Scientist: The target is an acylglycerol kinase family protein from Jeotgalibaca porci: MLKCFVIINPSSGKIRYKEYLPELTNVLKQKFSEIELVYTEKKGDGIHYGLTTDADTVIVVGGDGTIREVVNGLMQQERVPKLGVIPAGTVNDLARALNIPLHPFKAIAVLKKDTVKYIDVG

The starting minibinder is: SEEEGDLQVYLPEEEESKEEKKEFIEFFKPAPLRGFLTALQDLKKNLKKALKEGDEEALEEVREDAEEVVRNRKEDLAYLEEQIAQ

Predicted starting complex, target first:
């Protein structure tokens, strides 16, 4: 059974993520049998969660800093989880570079599909 | 194993088909409404608490949150109209 771990940085928009979180959760429940959700509180939390998760897939809801932290942690794992991104920052340069839609509902729609691609991180 | 660093990422197809656009529009039409209702429930709860406690800072925060909820609705409607026009 597949586990999904959702990492949310609430400081990027305290209302907006609450508006789309029900739909994000609904989509993830169709793909994963277990979902765990955590909120970052301080710099470095993304690295910690990325390094310590035992999930098959990690979803990051946040801006460039949070996404970079999580990727940093994930890449230290022996078996690297898949990554999904819901851009929630002001600039969102990583999402733009990867052609991930900046509107949160469209980014959620990307997760509904099974289209996963390899990118070179290091 | 420092070179095993391929990361698998959920990414969009390079080209979106007409069927995919139609599927998204049908997904998007009702989804923001559910989020809007959730945000309204939060605003109502926070407003009641702020008024009961006489907390002027919390009242200002509720006002700012309400403005954000309105902005989000306008943004979502505009985005939907843009998606339909394509």

Colleague: All structures here, and all verdicts on whether binding rises, falls or holds, are computed rather than measured.

Scientist: In the binder's second helix, Arg73 pairs with target Glu19 near Arg16, and Tyr79 rests on target His103 and Lys106. Do R73K and Y79R disrupt association?

Colleague: Yes, predicted association is severely disrupted, and no reliable pose emerges. Arg79 might be repelled by Lys106, but neither substitution is tested alone.

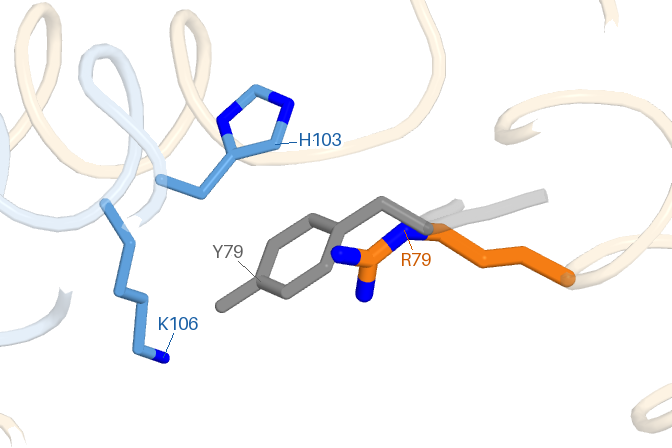
Y79R overlaid on the earlier pose near target His103 and Lys106, with the old side chain gray, the new one orange and target residues blue. In every panel, a dashed line is a polar contact in that particular model; the text counts only contacts that most of the models share.

Scientist: Binder loop residue Glu13 hydrogen-bonds to target Thr115, while Asp76 in the second helix engages target Arg16 and His103. Are E13L and D76E neutral together?

Colleague: No, they're predicted to be highly detrimental, leaving the pose uncertain. Leucine's side chain cannot hydrogen-bond, and glutamate may overreach aspartate's partners; either could be responsible.

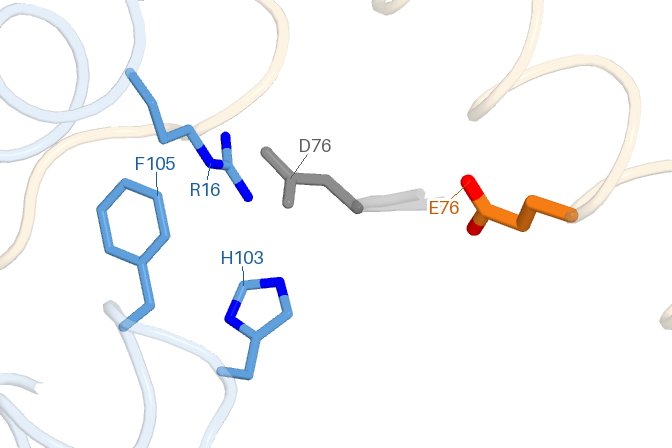
D76E overlaid on the earlier pose near target Arg16, His103 and Phe105.

Scientist: Binder Pro12, in the loop after the strand, touches target Asn99 and Val110, and its backbone bonds to Lys117. How would you classify binding with P12R?

Colleague: Sharply decreased in the prediction, with no dependable pose. Proline probably holds the loop in a shape that a long, flexible arginine cannot maintain.

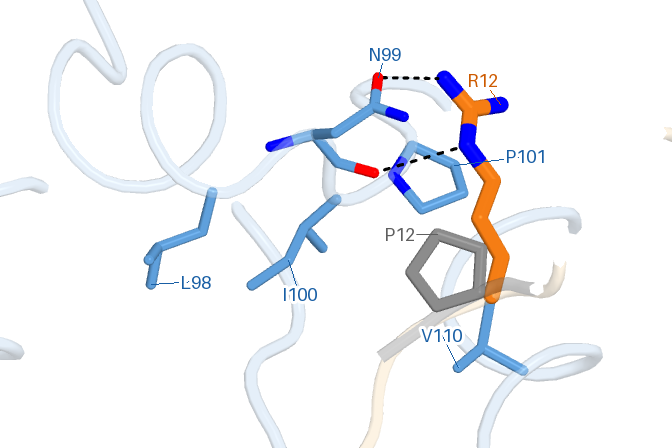
P12R beside target Asn99, Pro101 and Val110.

Scientist: Gly5, just before the binder's strand, grazes target Ile119. Is G5Y good or bad for binding?

Colleague: Good, by prediction, so this variant becomes the reference. Tyr5 makes a backbone hydrogen bond with target Val121, and binder Phe27 gains target Ala109 and Lys112, though Arg73 loses its salt bridge. Replacing flexible glycine may help extend the strand pairing.

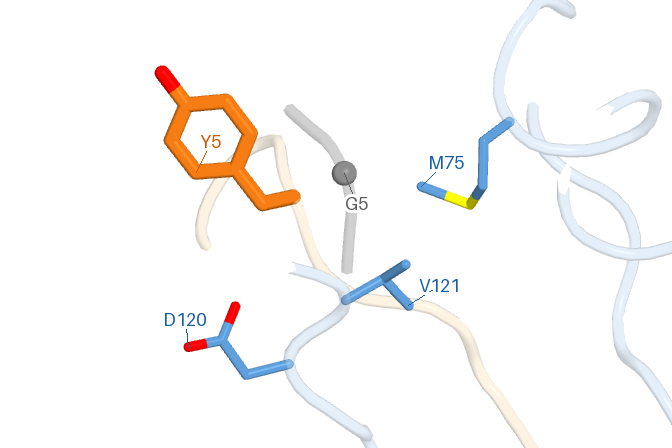
G5Y beside target Met75, Asp120 and Val121.

Scientist: Leu7 on the binder's strand nestles against target Val71, Met75, Leu83 and Val121; Pro32 in its first helix touches target Phe105. Do L7K and P32F impair binding?

Colleague: No, predicted binding is preserved, and the reference stays. Lys7 keeps the backbone bond to target Ile119 and lies against Val80 and Val121, while Phe32 only brushes Phe105. The backbone pairing may matter more than leucine's packing.

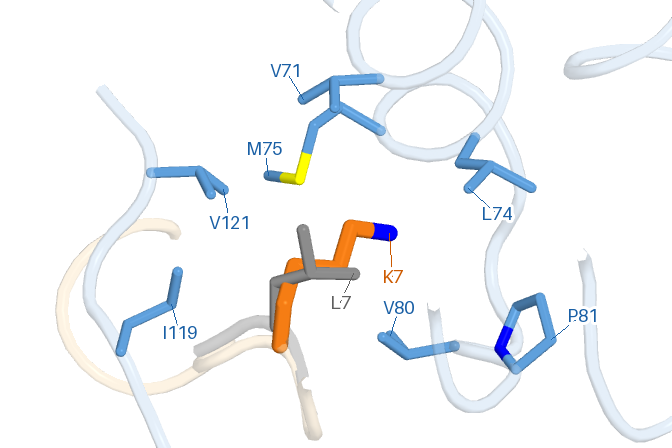
L7K beside target Val80, Ile119 and Val121.

Scientist: Binder Glu2 has no lasting contact, whereas strand residue Tyr10 lies against target Lys31, Lys82, Gly84, Leu111 and Val116. Do E2R and Y10D disrupt association?

Colleague: Yes, drastically in the model, which finds no convincing pose. Swapping a large ring for a small charge on a partly hydrophobic surface is the likelier cause, though it isn't isolated.

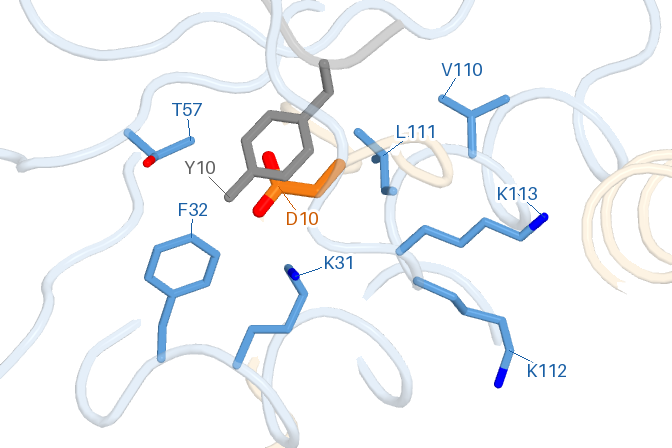
Y10D overlaid on the earlier pose near target Lys31 and Leu111.

Scientist: Gln8 on the binder's strand contacts target Lys82, Val116 and Tyr118, pairing backbones with Leu83. Is Q8R neutral?

Colleague: No, it's predicted to be strongly detrimental here. Arg8 keeps the packing and pairing, and bonds to target Val80's backbone, but loses a hydrogen bond to Tyr118 and approaches positively charged Lys82. Repulsion is conceivable, though these contacts hardly explain so large a drop.

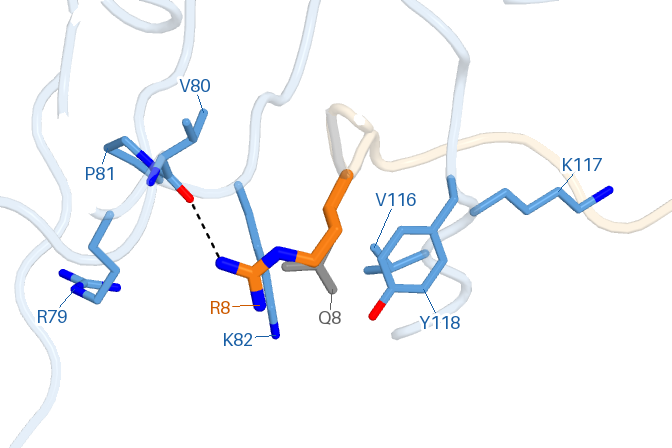
Q8R beside target Val80, Lys82 and Tyr118.

Scientist: In the binder's first helix, Pro32 touches target Phe105 and Gly35 skims target Glu19. With P32M and G35A, is binding increased, decreased or unchanged?

Colleague: Increased, the prediction says, and both join Tyr5 in the reference. Met32 scarcely reaches Phe105, while Ala35 settles against Glu19 and Phe105. Binder Arg73 regains target Glu19, and binder Gln83 bonds to target Lys106. Replacing proline and glycine may steady the helix.

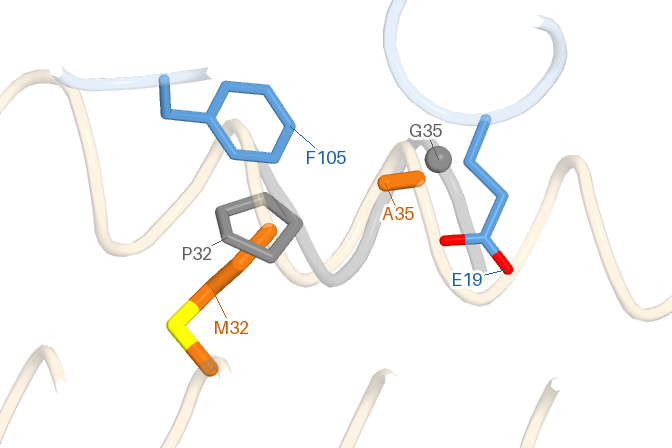
G35A and P32M beside target Glu19 and Phe105.

Scientist: In that same helix, Ala39 touches target Glu19 and Lys48 has no stable partner. Good or bad: A39S with K48E?

Colleague: Neither, as modelled, so they're not kept. Ser39 adds a hydrogen bond to Glu19, perhaps merely replacing one to water, and Glu48 stays out of contact.

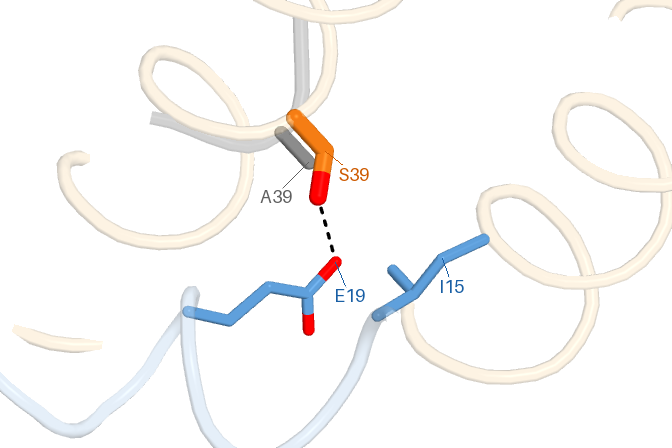
A39S beside target Ile15 and Glu19.

Scientist: Also in that helix, Glu20 forms a salt bridge with target Lys113, and Ala31 touches target Glu23 and Phe105. Is binding impaired by E20M and A31S?

Colleague: No, it's expected to hold, leaving the reference unchanged. Met20 loses contact, but binder Glu23 picks up Lys113, and Ser31 hydrogen-bonds to the target's own Glu23. These gains may offset the loss.

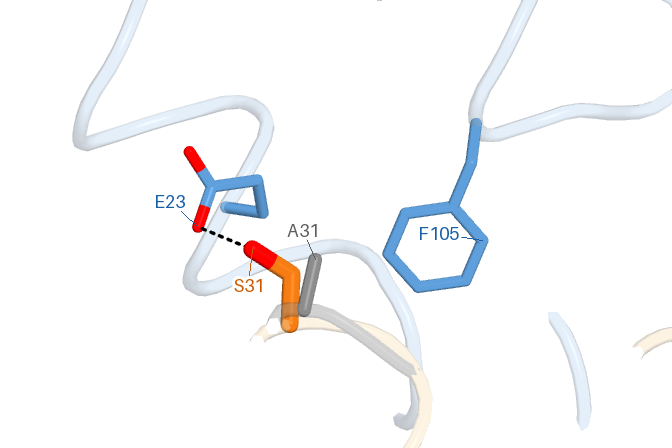
A31S beside target Glu23 and Phe105.

Scientist: Back to binder Leu7, in its hydrophobic patch around target Val71, Met75 and Leu83. Does L7F disrupt association?

Colleague: No, predicted association is unaffected, and leucine stays. Phe7 also reaches target Leu74 and Val80 and retains the backbone bond to Ile119. As with lysine, that bond may be what counts.

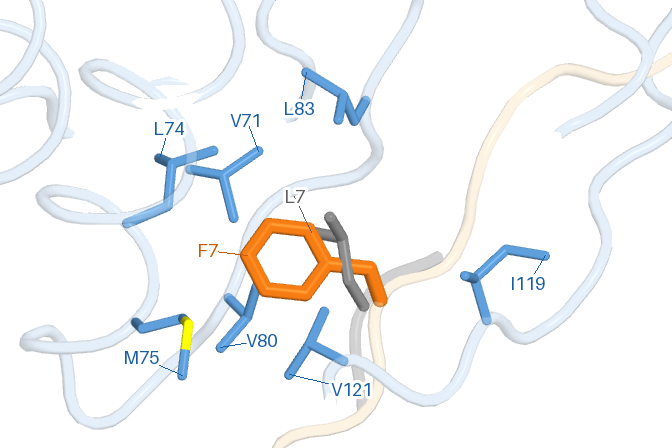
L7F among target Val71, Leu74, Met75 and Val80.

Scientist: Binder Ala35 now sits against target Glu19 and Phe105. Is the reversal, A35G, neutral?

Colleague: Yes, computed to be neutral, and the reference keeps alanine. Gly35 loses Phe105 and hardly meets Glu19. The methyl group seems dispensable, hinting that the earlier gain owes more to replacing Pro32, although P32F alongside L7K brought none.

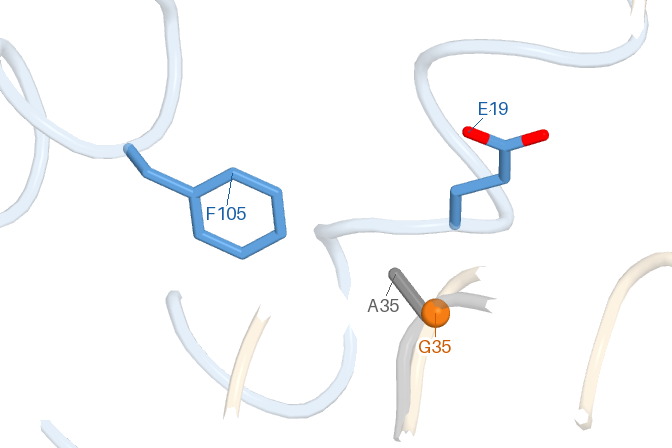
A35G beside target Glu19 and Phe105.

Scientist: Binder Glu20 still pairs with target Lys113. How do you classify E20W?

Colleague: Predicted binding is unchanged, so it isn't adopted. Trp20 spreads over target Lys106, Ala109 and Lys113, plausibly trading the salt bridge for packing of similar worth.

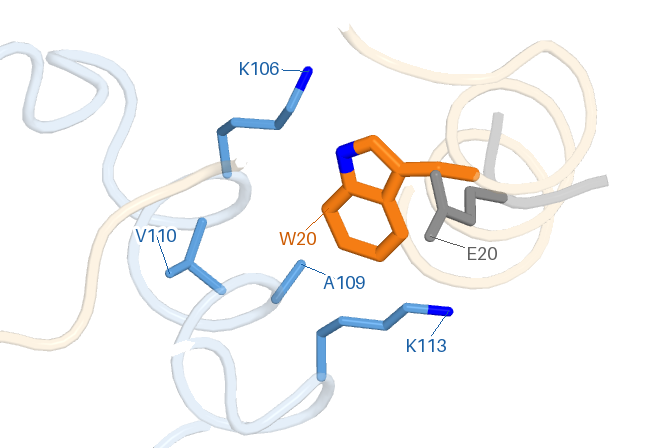
E20W beside target Lys106, Ala109 and Lys113.

Scientist: Asp65, in the binder's second helix, pairs with target Lys14 and touches Ile15. Good or bad: D65P?

Colleague: Bad, in the prediction. Pro65 holds neither partner, and binder Glu61 and Glu68 lose Lys14 and Ile15, respectively. Proline removes the charge and probably distorts the helix.

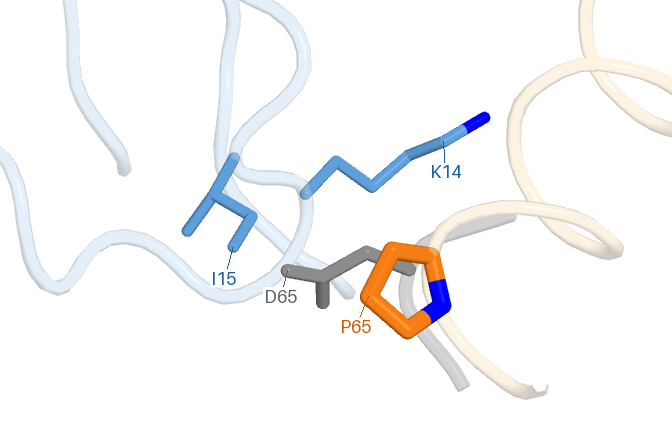
D65P beside target Lys14 and Ile15.

Scientist: In the current reference, binder Gln8 contacts target Lys82, Val116 and Tyr118, without the hydrogen bond to Tyr118. Does Q8R impair binding here?

Colleague: No, modelled binding is preserved, though glutamine stays. Arg8 makes the same contacts as before, including the approach to Lys82, so repulsion alone cannot account for the earlier drop. Its effect apparently depends on the surrounding design.

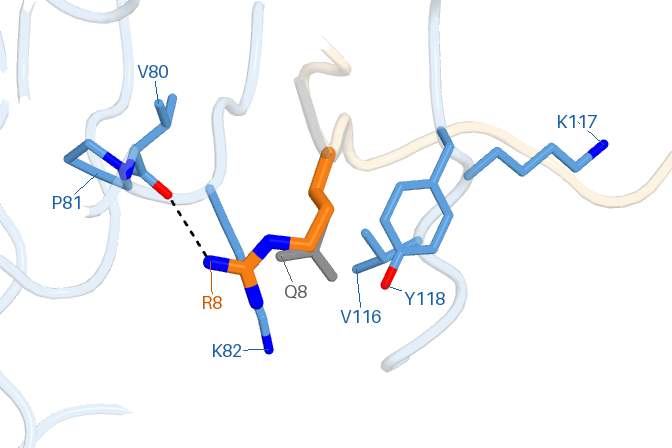
Q8R beside target Val80, Lys82 and Tyr118.

Scientist: Binder loop residue Glu14 just brushes target Lys117, and Glu20 pairs with target Lys113. Do E14Q and E20D disrupt association?

Colleague: No, association is computed to be unaffected, and neither is carried forward. Gln14 remains peripheral and the shorter Asp20 keeps the salt bridge, consistent with a tolerant position.

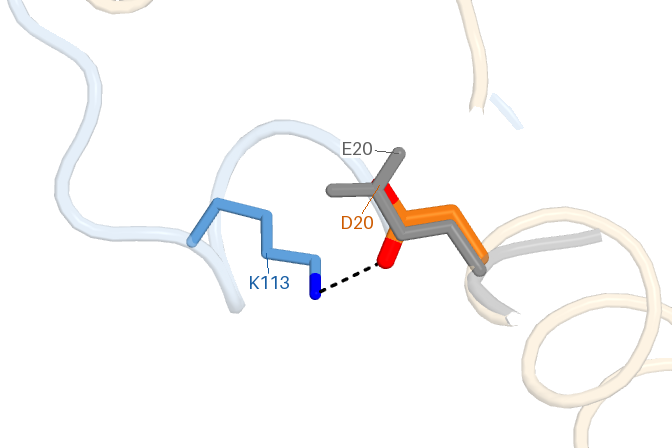
E20D beside target Lys113.

Scientist: Binder Gln8 lies on target Lys82, Val116 and Tyr118, and Glu68 in the second helix touches target Ile15. Are Q8L and E68N neutral?

Colleague: No, they're predicted to be detrimental. Leu8 keeps glutamine's contacts, but Asn68 leaves Ile15, and binder Glu61 and Asp65 lose their salt bridges to target Lys14. That resembles D65P and suggests a loosened helix, although the two substitutions aren't separated.

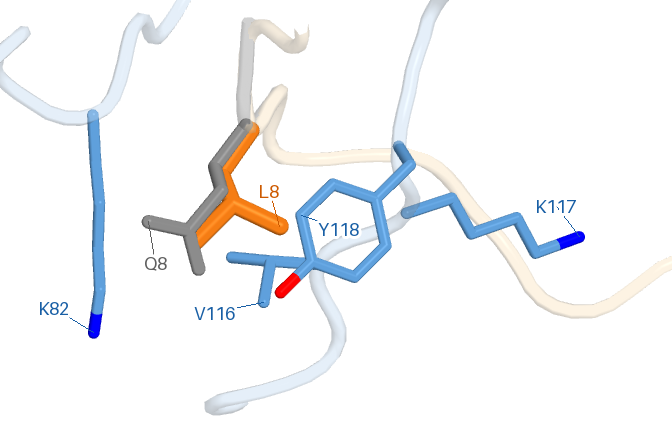
Q8L beside target Lys82, Val116 and Tyr118.

Scientist: Which design is best overall?

Colleague: The one carrying G5Y, P32M and G35A, predicted to bind far better than the start, with a confidently modelled interface. Its sequence is: SEEEYDLQVYLPEEEESKEEKKEFIEFFKPAMLRAFLTALQDLKKNLKKALKEGDEEALEEVREDAEEVVRNRKEDLAYLEEQIAQ

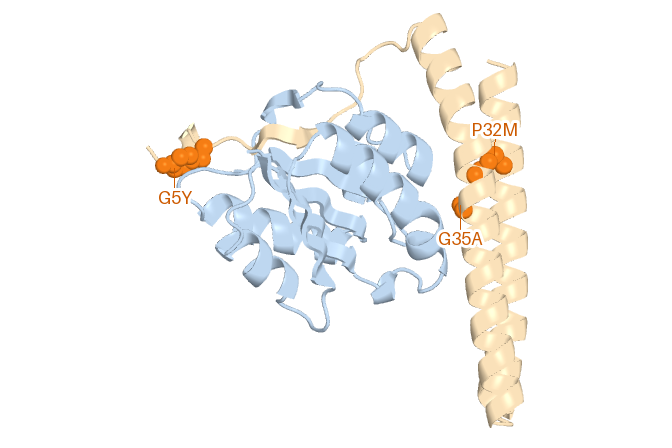
The final complex, with the target pale blue, the binder pale orange and side chains that differ from the start as orange spheres.

Scientist: What does this target want from a binder?

Colleague: The predictions favor a strand and loop, binder residues 7 to 11, pairing backbones with target Leu83, Thr115, Lys117 and Ile119. They favor proline at 12, probably a large ring at 10, and tyrosine over glycine at 5, although Tyr5's backbone bond doesn't persist in the final model.

In the first helix, binder Phe24, Phe27 and Phe28 surround target Phe105, though none was varied, and methionine at 32 with a small residue at 35 fits well. In the second, the favored designs keep acidic residues at 61, 65 and 68 by target Lys14 and Ile15, and Arg73, Asp76 and Tyr79 facing target Glu19, Arg16 and His103. Much of that evidence comes from paired substitutions.

Binder positions 7 and 20 accept varied side chains, and extra contacts there bring no predicted gain. The predictions argue against arginine at 12 and proline at 65, and for caution with arginine at 8 or aspartate at 10.